# Designing a minibinder around a phenylalanine of an ArsR regulator

A phenylalanine projects from a helix of the target, an ArsR family transcriptional regulator from Planctomycetia. Around it lie greasy side chains, bordered by arginines and an aspartate. A 63-residue minibinder covers this site with its second and third helices.

Target sequence: MVNRLRNTSHFGSSDKNSSRPSGGVVKDLAQLFKLLADETRLRILDMLGARKELCVRDLWERLGQSQPAVSHHLGLLRTAGLVDTRHEGKHIYYRIDRERFEQLMAMIQQTRVGSQVLAPGESEEVES

Starting binder sequence: MMSKEELLEKLRKGSPRDQLLYEIMLYEDAGKEYAENPTDDAFQKVIENLERVEEAIRKLINQ

Folding the sequences together gives this model.
Amino acid sequence: MVNRLRNTSHFGSSDKNSSRPSGGVVKDLAQLFKLLADETRLRILDMLGARKELCVRDLWERLGQSQPAVSHHLGLLRTAGLVDTRHEGKHIYYRIDRERFEQLMAMIQQTRVGSQVLAPGESEEVES
Amino acid sequence: MMSKEELLEKLRKGSPRDQLLYEIMLYEDAGKEYAENPTDDAFQKVIENLERVEEAIRKLINQ
């Protein structure tokens, strides 16, 4: 008798949508840059770039905006995979996902290289 | 009066996050130009702006 109870209707069955902000979440650079072109979101990233992590309450106080507005921006950043969270008791801490940013910058570089077919210097830039 | 060009100049001279916003705006403008008229020159502008956006991102997150 196979009797492993799995509470399937909660989070265990949404594996395809759950984790990877690879190609499916941030499909192209234009979508990503639209996310980054916001003053509040850039201020959040600026503060997190200067520190290892910040409690969400500190972010609310430092930004001087309403808590729902700041939490909305944090949600957008988290859904795009640009920030990550850590729970400690009732506190939520945010930090930059540096691995994700390295992936995004590698994608930018690959787009530049792959798009150089018609670059002005394409003809004979072979210099060894 | 106060124009988009004056806003862009303020962003260009501003903080690292202002500079990232500036570069993204230029990238979006270059992308729209290319979509409307896909010439080699317009494409090269998109590529050049993309390089500057990457550098501005690095400045922002690696403080």

All structures and outcomes here are model predictions, and experiments might show something different. Each candidate makes one or more swaps in the working design, the best binder so far, and is compared with it.

## The face bearing Met105 and Phe33

Verdict on p.Arg58His, in the binder's third helix? Prediction: highly detrimental. Arg58 rests against the target's Met105, whereas the histidine candidate has no reliable bound pose. Arginine's long, flexible stem may cover methionine in a way a short ring cannot.

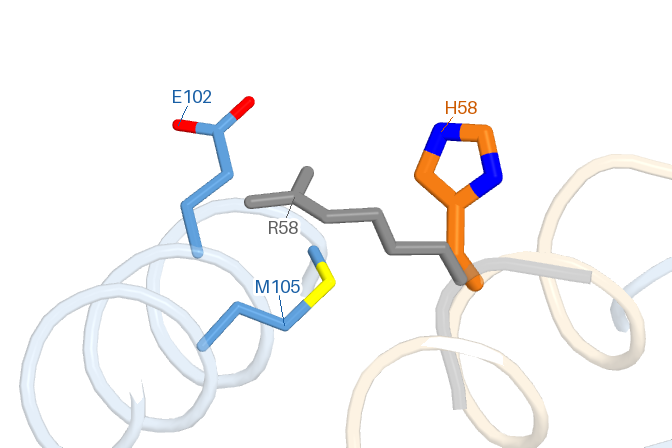
The p.Arg58His swap by target Glu102 and Met105, with the old side chain gray, the new one orange and target residues blue. Only one of the repeated predictions is pictured each time, with dashes for its possible hydrogen bonds; a bond that most other predictions lack is treated as absent in the text.

What does p.Tyr27His, in the second helix, do to binding? Prediction: it strengthens binding, and His27 joins the working design. Both rings lie against the target's Phe33. Elsewhere, binder Ile57 gains target Leu104, while binder Ile47 loses target Arg112. The smaller ring may let the helices settle differently.

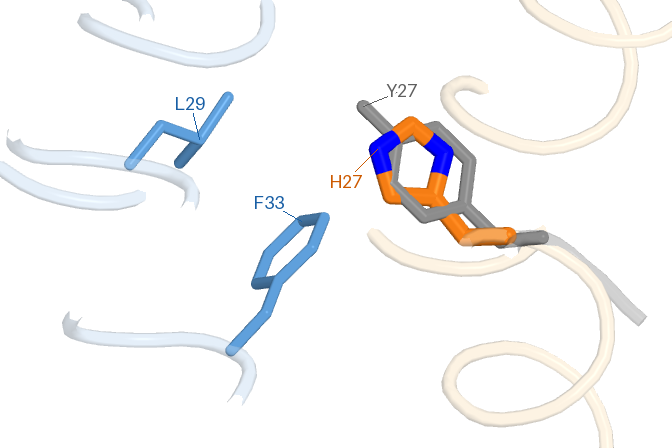
The p.Tyr27His swap by target Leu29 and Phe33.

Does p.Leu50Lys, in the third helix, make the association less stable? Prediction: yes, much less stable. Leu50 nestles among the target's Phe33, Ile108, Thr111 and Arg112, and with lysine no dependable complex emerges. Burying a positive charge in greasy surroundings, next to an arginine, is probably costly.

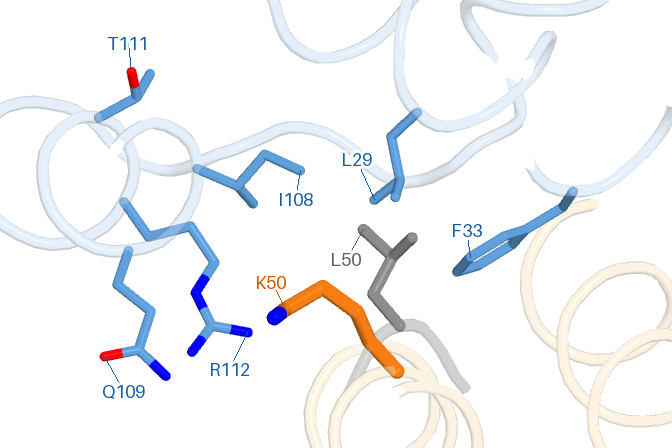
The p.Leu50Lys swap by target Phe33, Ile108, Thr111 and Arg112.

Verdict on p.Leu50Phe? Prediction: strongly detrimental. The ring keeps the target's Phe33, Ile108 and Thr111 but loses Arg112, which binder Ile47 picks up. Binder Leu21, Ile24 and Glu54 also part from target Leu42, Phe33 and Ile108, respectively. Greasiness alone seems insufficient, since a bulky ring may disturb the surrounding fit.

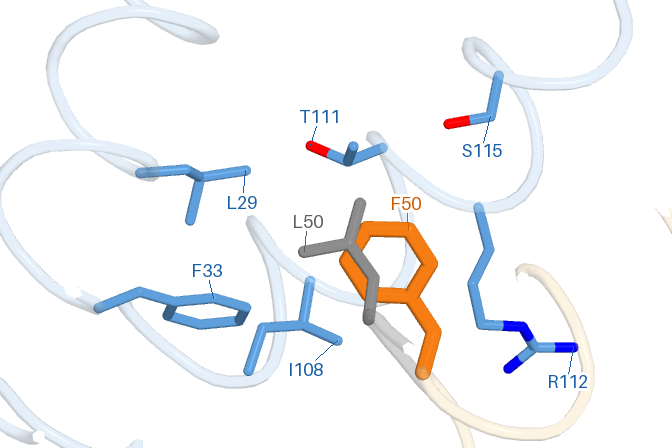
The p.Leu50Phe swap by target Phe33, Ile108, Thr111 and Arg112.

## The rim and the binder's C-terminal end

What does p.Glu28Asn, in the second helix, do to binding? Prediction: it weakens binding. Neither side chain touches the target consistently, so direct contacts do not explain this. Asparagine is less comfortable in helices than glutamate, which may matter.

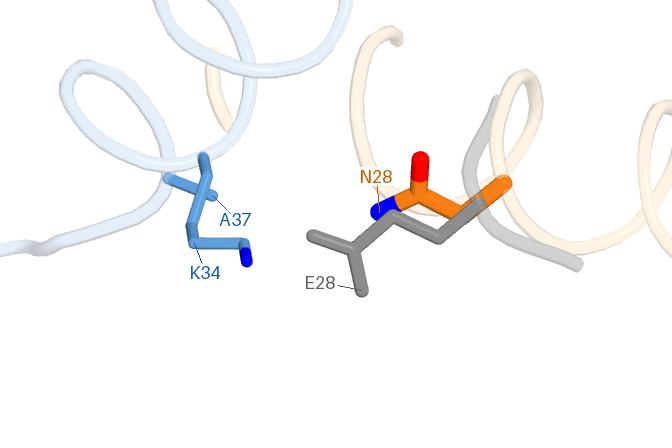
The p.Glu28Asn swap by target Lys34 and Ala37.

Does p.Asn62Asp, in the binder's tail, make the association less stable? Prediction: no, stability is about the same. A hydrogen bond to the target's Arg98 becomes a salt bridge, perhaps worth little extra where water competes for both charges. The working design keeps Asn62.

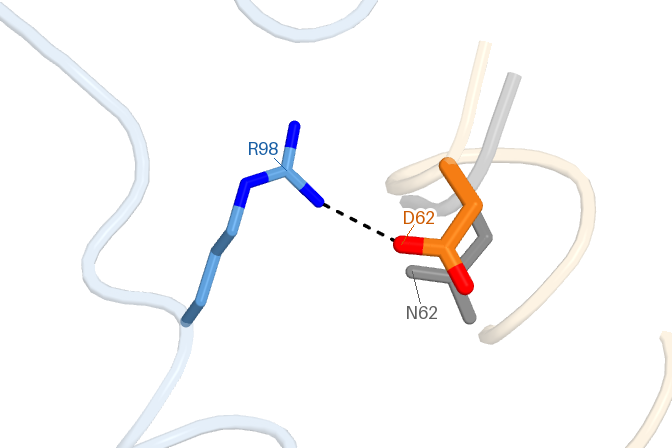
The p.Asn62Asp swap by target Arg98.

Verdict on p.Ile61Lys, at the end of the third helix? Prediction: severely detrimental. Ile61 fits against the target's Ile96 and Phe101 and makes a backbone hydrogen bond with Arg98. Lysine leaves no convincing pose, plausibly because it brings charge to a hydrophobic spot beside an arginine.

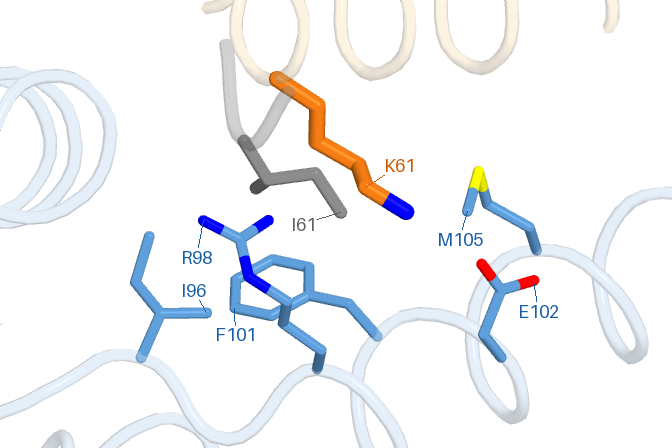
The p.Ile61Lys swap, overlaid on the earlier pose, by target Ile96, Arg98 and Phe101.

What does p.Asn62Val do to binding? Prediction: it weakens binding greatly. Valine only grazes the target's Arg98, and its side chain cannot hydrogen-bond. Binder Gln63 also loses its bond to the backbone of target Asp46, while binder Leu21 and Ile24 leave target Leu42 and Ala37. A polar group here may help hold the tail in place.

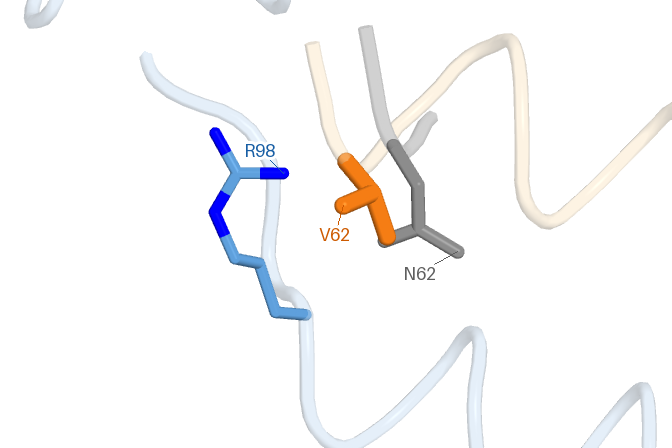
The p.Asn62Val swap by target Arg98.

## The Arg43 patch and the helical core

Does p.Arg17Lys, early in the second helix, make the association less stable? Prediction: no, it becomes more stable, and Lys17 is carried forward. Both residues lie against the target's Leu42, Arg43 and Asp46. Lysine gives up the salt bridge to Asp46 but avoids a close approach to Arg43's positive charge. Relief from that repulsion may outweigh the lost bridge.

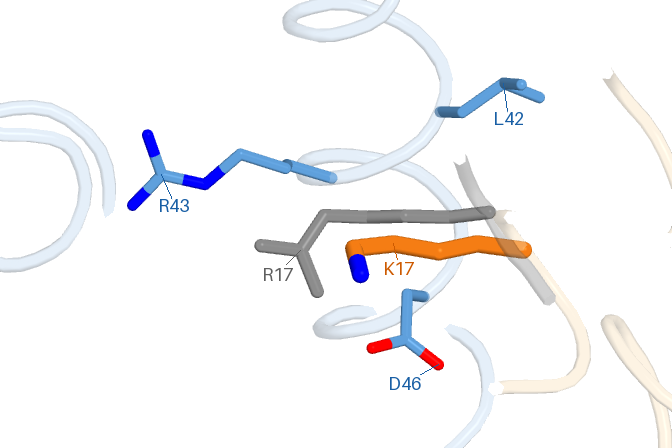
The p.Arg17Lys swap by target Leu42, Arg43 and Asp46.

Verdict on p.Pro16Ile/p.Ile47Leu/p.Asn49Ser/p.Val53Ile? Prediction: beneficial, and all four enter the working design. In the third helix, Ile47 leans on the target's Arg112, whereas Leu47 makes a backbone hydrogen bond with it and touches Ser115. Ile53 keeps valine's contact with target Phe33 using a larger side chain, while binder Leu50 loses target Ile108. Binder positions 16 and 49 have no lasting target contact before or after. Better packing is plausible, but no single swap can take the credit.

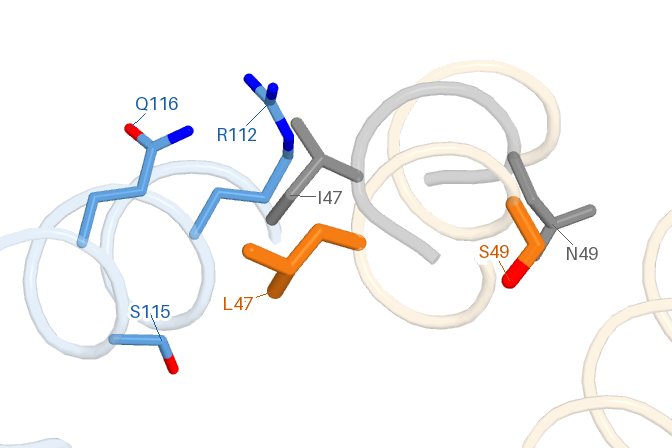
The p.Ile47Leu and p.Asn49Ser swaps by target Arg112, Ser115 and Gln116.

What does p.Lys17Arg/p.Leu21Ala/p.Asp40Pro/p.Leu47Gln do to binding? Prediction: it weakens binding sharply. Arg17 restores both the bridge to target Asp46 and the repulsion from Arg43. In the same helix, Leu21 covers target Ala37 and Leu42, but alanine merely brushes Leu42. Pro40 drops aspartate's faint contact with the target loop around Gly121. Gln47 touches target Arg112 but loses the backbone bond and Ser115. Added packing by binder Leu20 and Leu50 evidently does not compensate, and the blame cannot be divided.

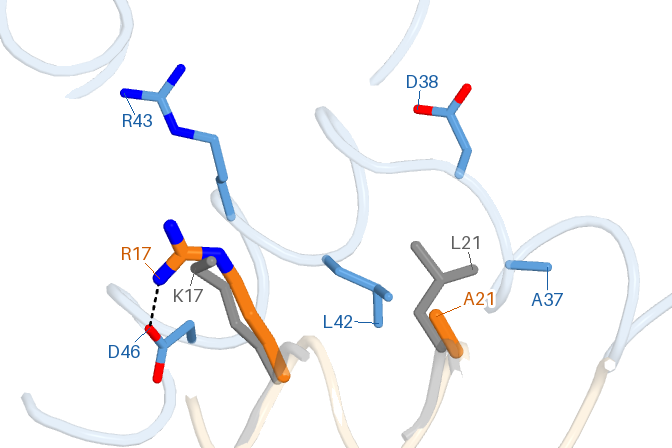
The p.Lys17Arg and p.Leu21Ala swaps by target Ala37, Leu42, Arg43 and Asp46.

Does p.Leu21Met/p.Leu50Tyr/p.Ile61Glu/p.Asn62Trp make the association less stable? Prediction: yes, far less stable. No trustworthy pose remains. Tyr50 puts a ring where phenylalanine fared badly, and Glu61 brings charge to the target's Ile96 and Phe101, so both are suspects. Met21 and Trp62 replace residues that meet target Leu42 and Arg98, respectively, and could also contribute.

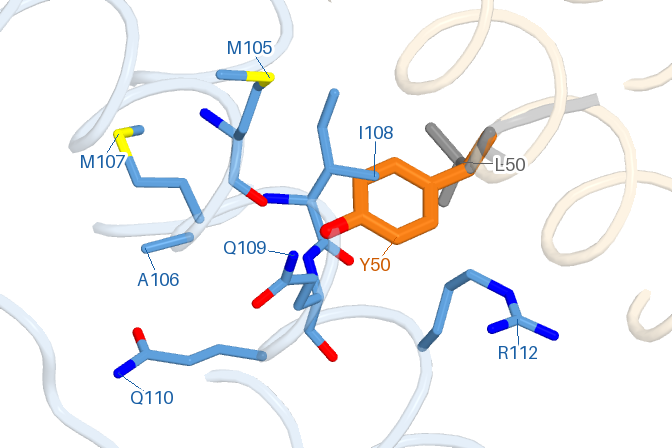
The p.Leu50Tyr swap, overlaid on the earlier pose, by target Ile108, Gln109 and Arg112.

Verdict on p.Lys17Ile/p.Leu21Val/p.Tyr34Ala/p.Arg58Ser? Prediction: very detrimental. The binder again finds no credible placement. Shorter side chains replace those reaching the target's Arg43 and Asp46 (Lys17), Ala37 and Leu42 (Leu21), and Met105 (Arg58). Binder Tyr34 has no steady target contact to lose. Reduced reach may be the problem, though these swaps cannot be separated here.

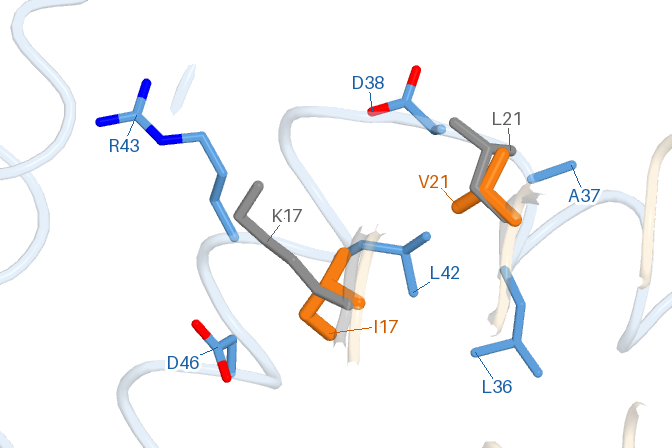
The p.Lys17Ile and p.Leu21Val swaps, overlaid on the earlier pose, by target Ala37, Leu42, Arg43 and Asp46.

## Around Arg98, Phe33 and Asp46

What does p.Asn62Tyr do to binding? Prediction: nothing notable; binding holds steady. Tyrosine trades the hydrogen bond with target Arg98 for packing against Arg98 and Glu102, plus a hydrogen bond to Glu102. Binder Arg58 also forms a salt bridge with Glu102. Like aspartate and unlike valine, tyrosine finds a polar partner, which may explain the tolerance. Asn62 stays.

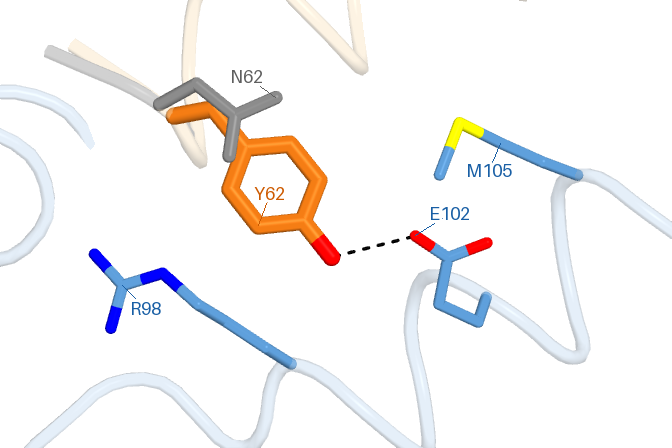
The p.Asn62Tyr swap by target Arg98 and Glu102.

Does p.Ile53Glu make the association less stable? Prediction: yes, by a wide margin. Ile53 presses on the target's Phe33, and glutamate leaves the complex without a well-defined pose. A carboxylate probably loses its water here with no partner to repay the cost.

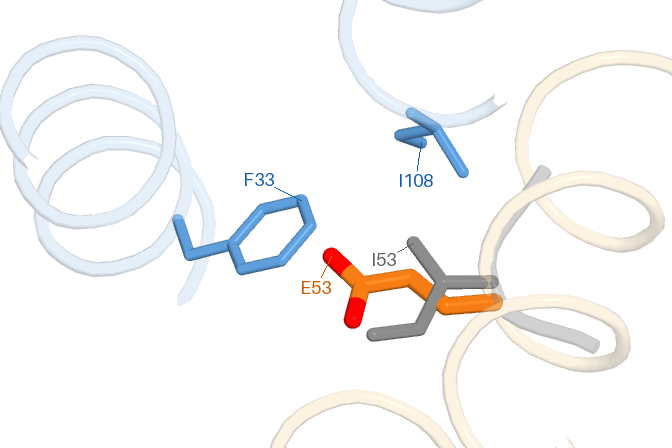
The p.Ile53Glu swap, overlaid on the earlier pose, by target Phe33 and Ile108.

Verdict on p.Lys17Ile by itself? Prediction: heavily detrimental. Isoleucine keeps the target's Leu42 and Asp46 but no longer reaches Arg43. The loss comes despite binder Ile24 gaining target Phe33 and binder Glu54 bridging to target Arg112. Avoiding repulsion is apparently not enough: lysine's length, and its charge near Asp46, may both count.

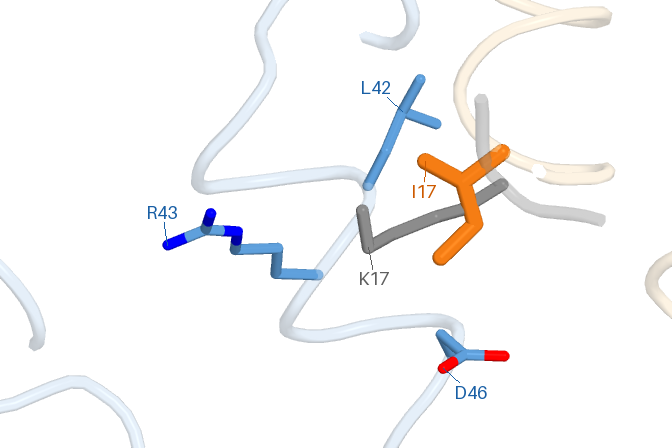
The p.Lys17Ile swap by target Leu42, Arg43 and Asp46.

## The assembled interface

The best design overall carries p.Pro16Ile/p.Arg17Lys/p.Tyr27His/p.Ile47Leu/p.Asn49Ser/p.Val53Ile. It is predicted to bind far better than the starting binder, with a confidently modelled interface.

Final binder sequence: MMSKEELLEKLRKGSIKDQLLYEIMLHEDAGKEYAENPTDDAFQKVLESLERIEEAIRKLINQ

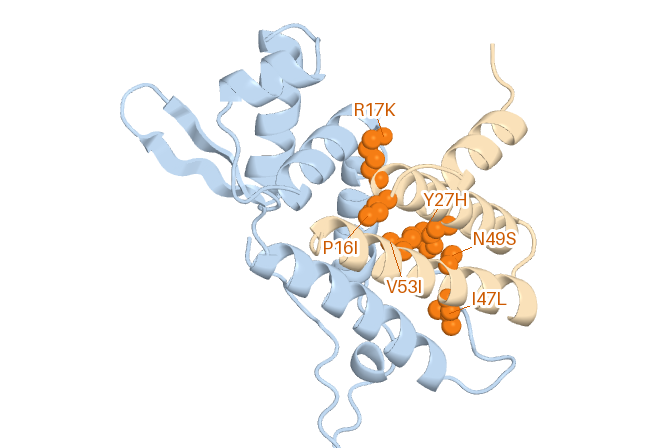
The final complex, with the target pale blue, the binder pale orange and side chains that differ from the start as orange spheres.

## What this target wants

The predictions favor close, uncharged packing around the target's Phe33, supplied by binder His27, Leu50 and Ile53. They favor histidine over tyrosine at 27, and disfavor lysine or phenylalanine at 50 and glutamate at 53. Further along, binder Ile57 and Ile61 cover the target's Phe101, and charge at 61 is best avoided. Binder Leu20, Leu21 and Ile24 extend the greasy surface over target Leu36, Ala37 and Leu42, while Leu47 meets Arg112 and Ser115, though none of these is tested alone.

At the edges, the predictions favor long side chains: lysine over arginine or isoleucine at binder position 17, beside the target's Arg43 and Asp46, and arginine over histidine at 58, against Met105. Position 62 accepts asparagine, aspartate or tyrosine, each able to bond with target Arg98 or Glu102, but not valine. Binder Glu28 is preferred to asparagine even without a steady contact. An added salt bridge does not guarantee better predicted binding here, where fit and neighboring charges appear to matter more.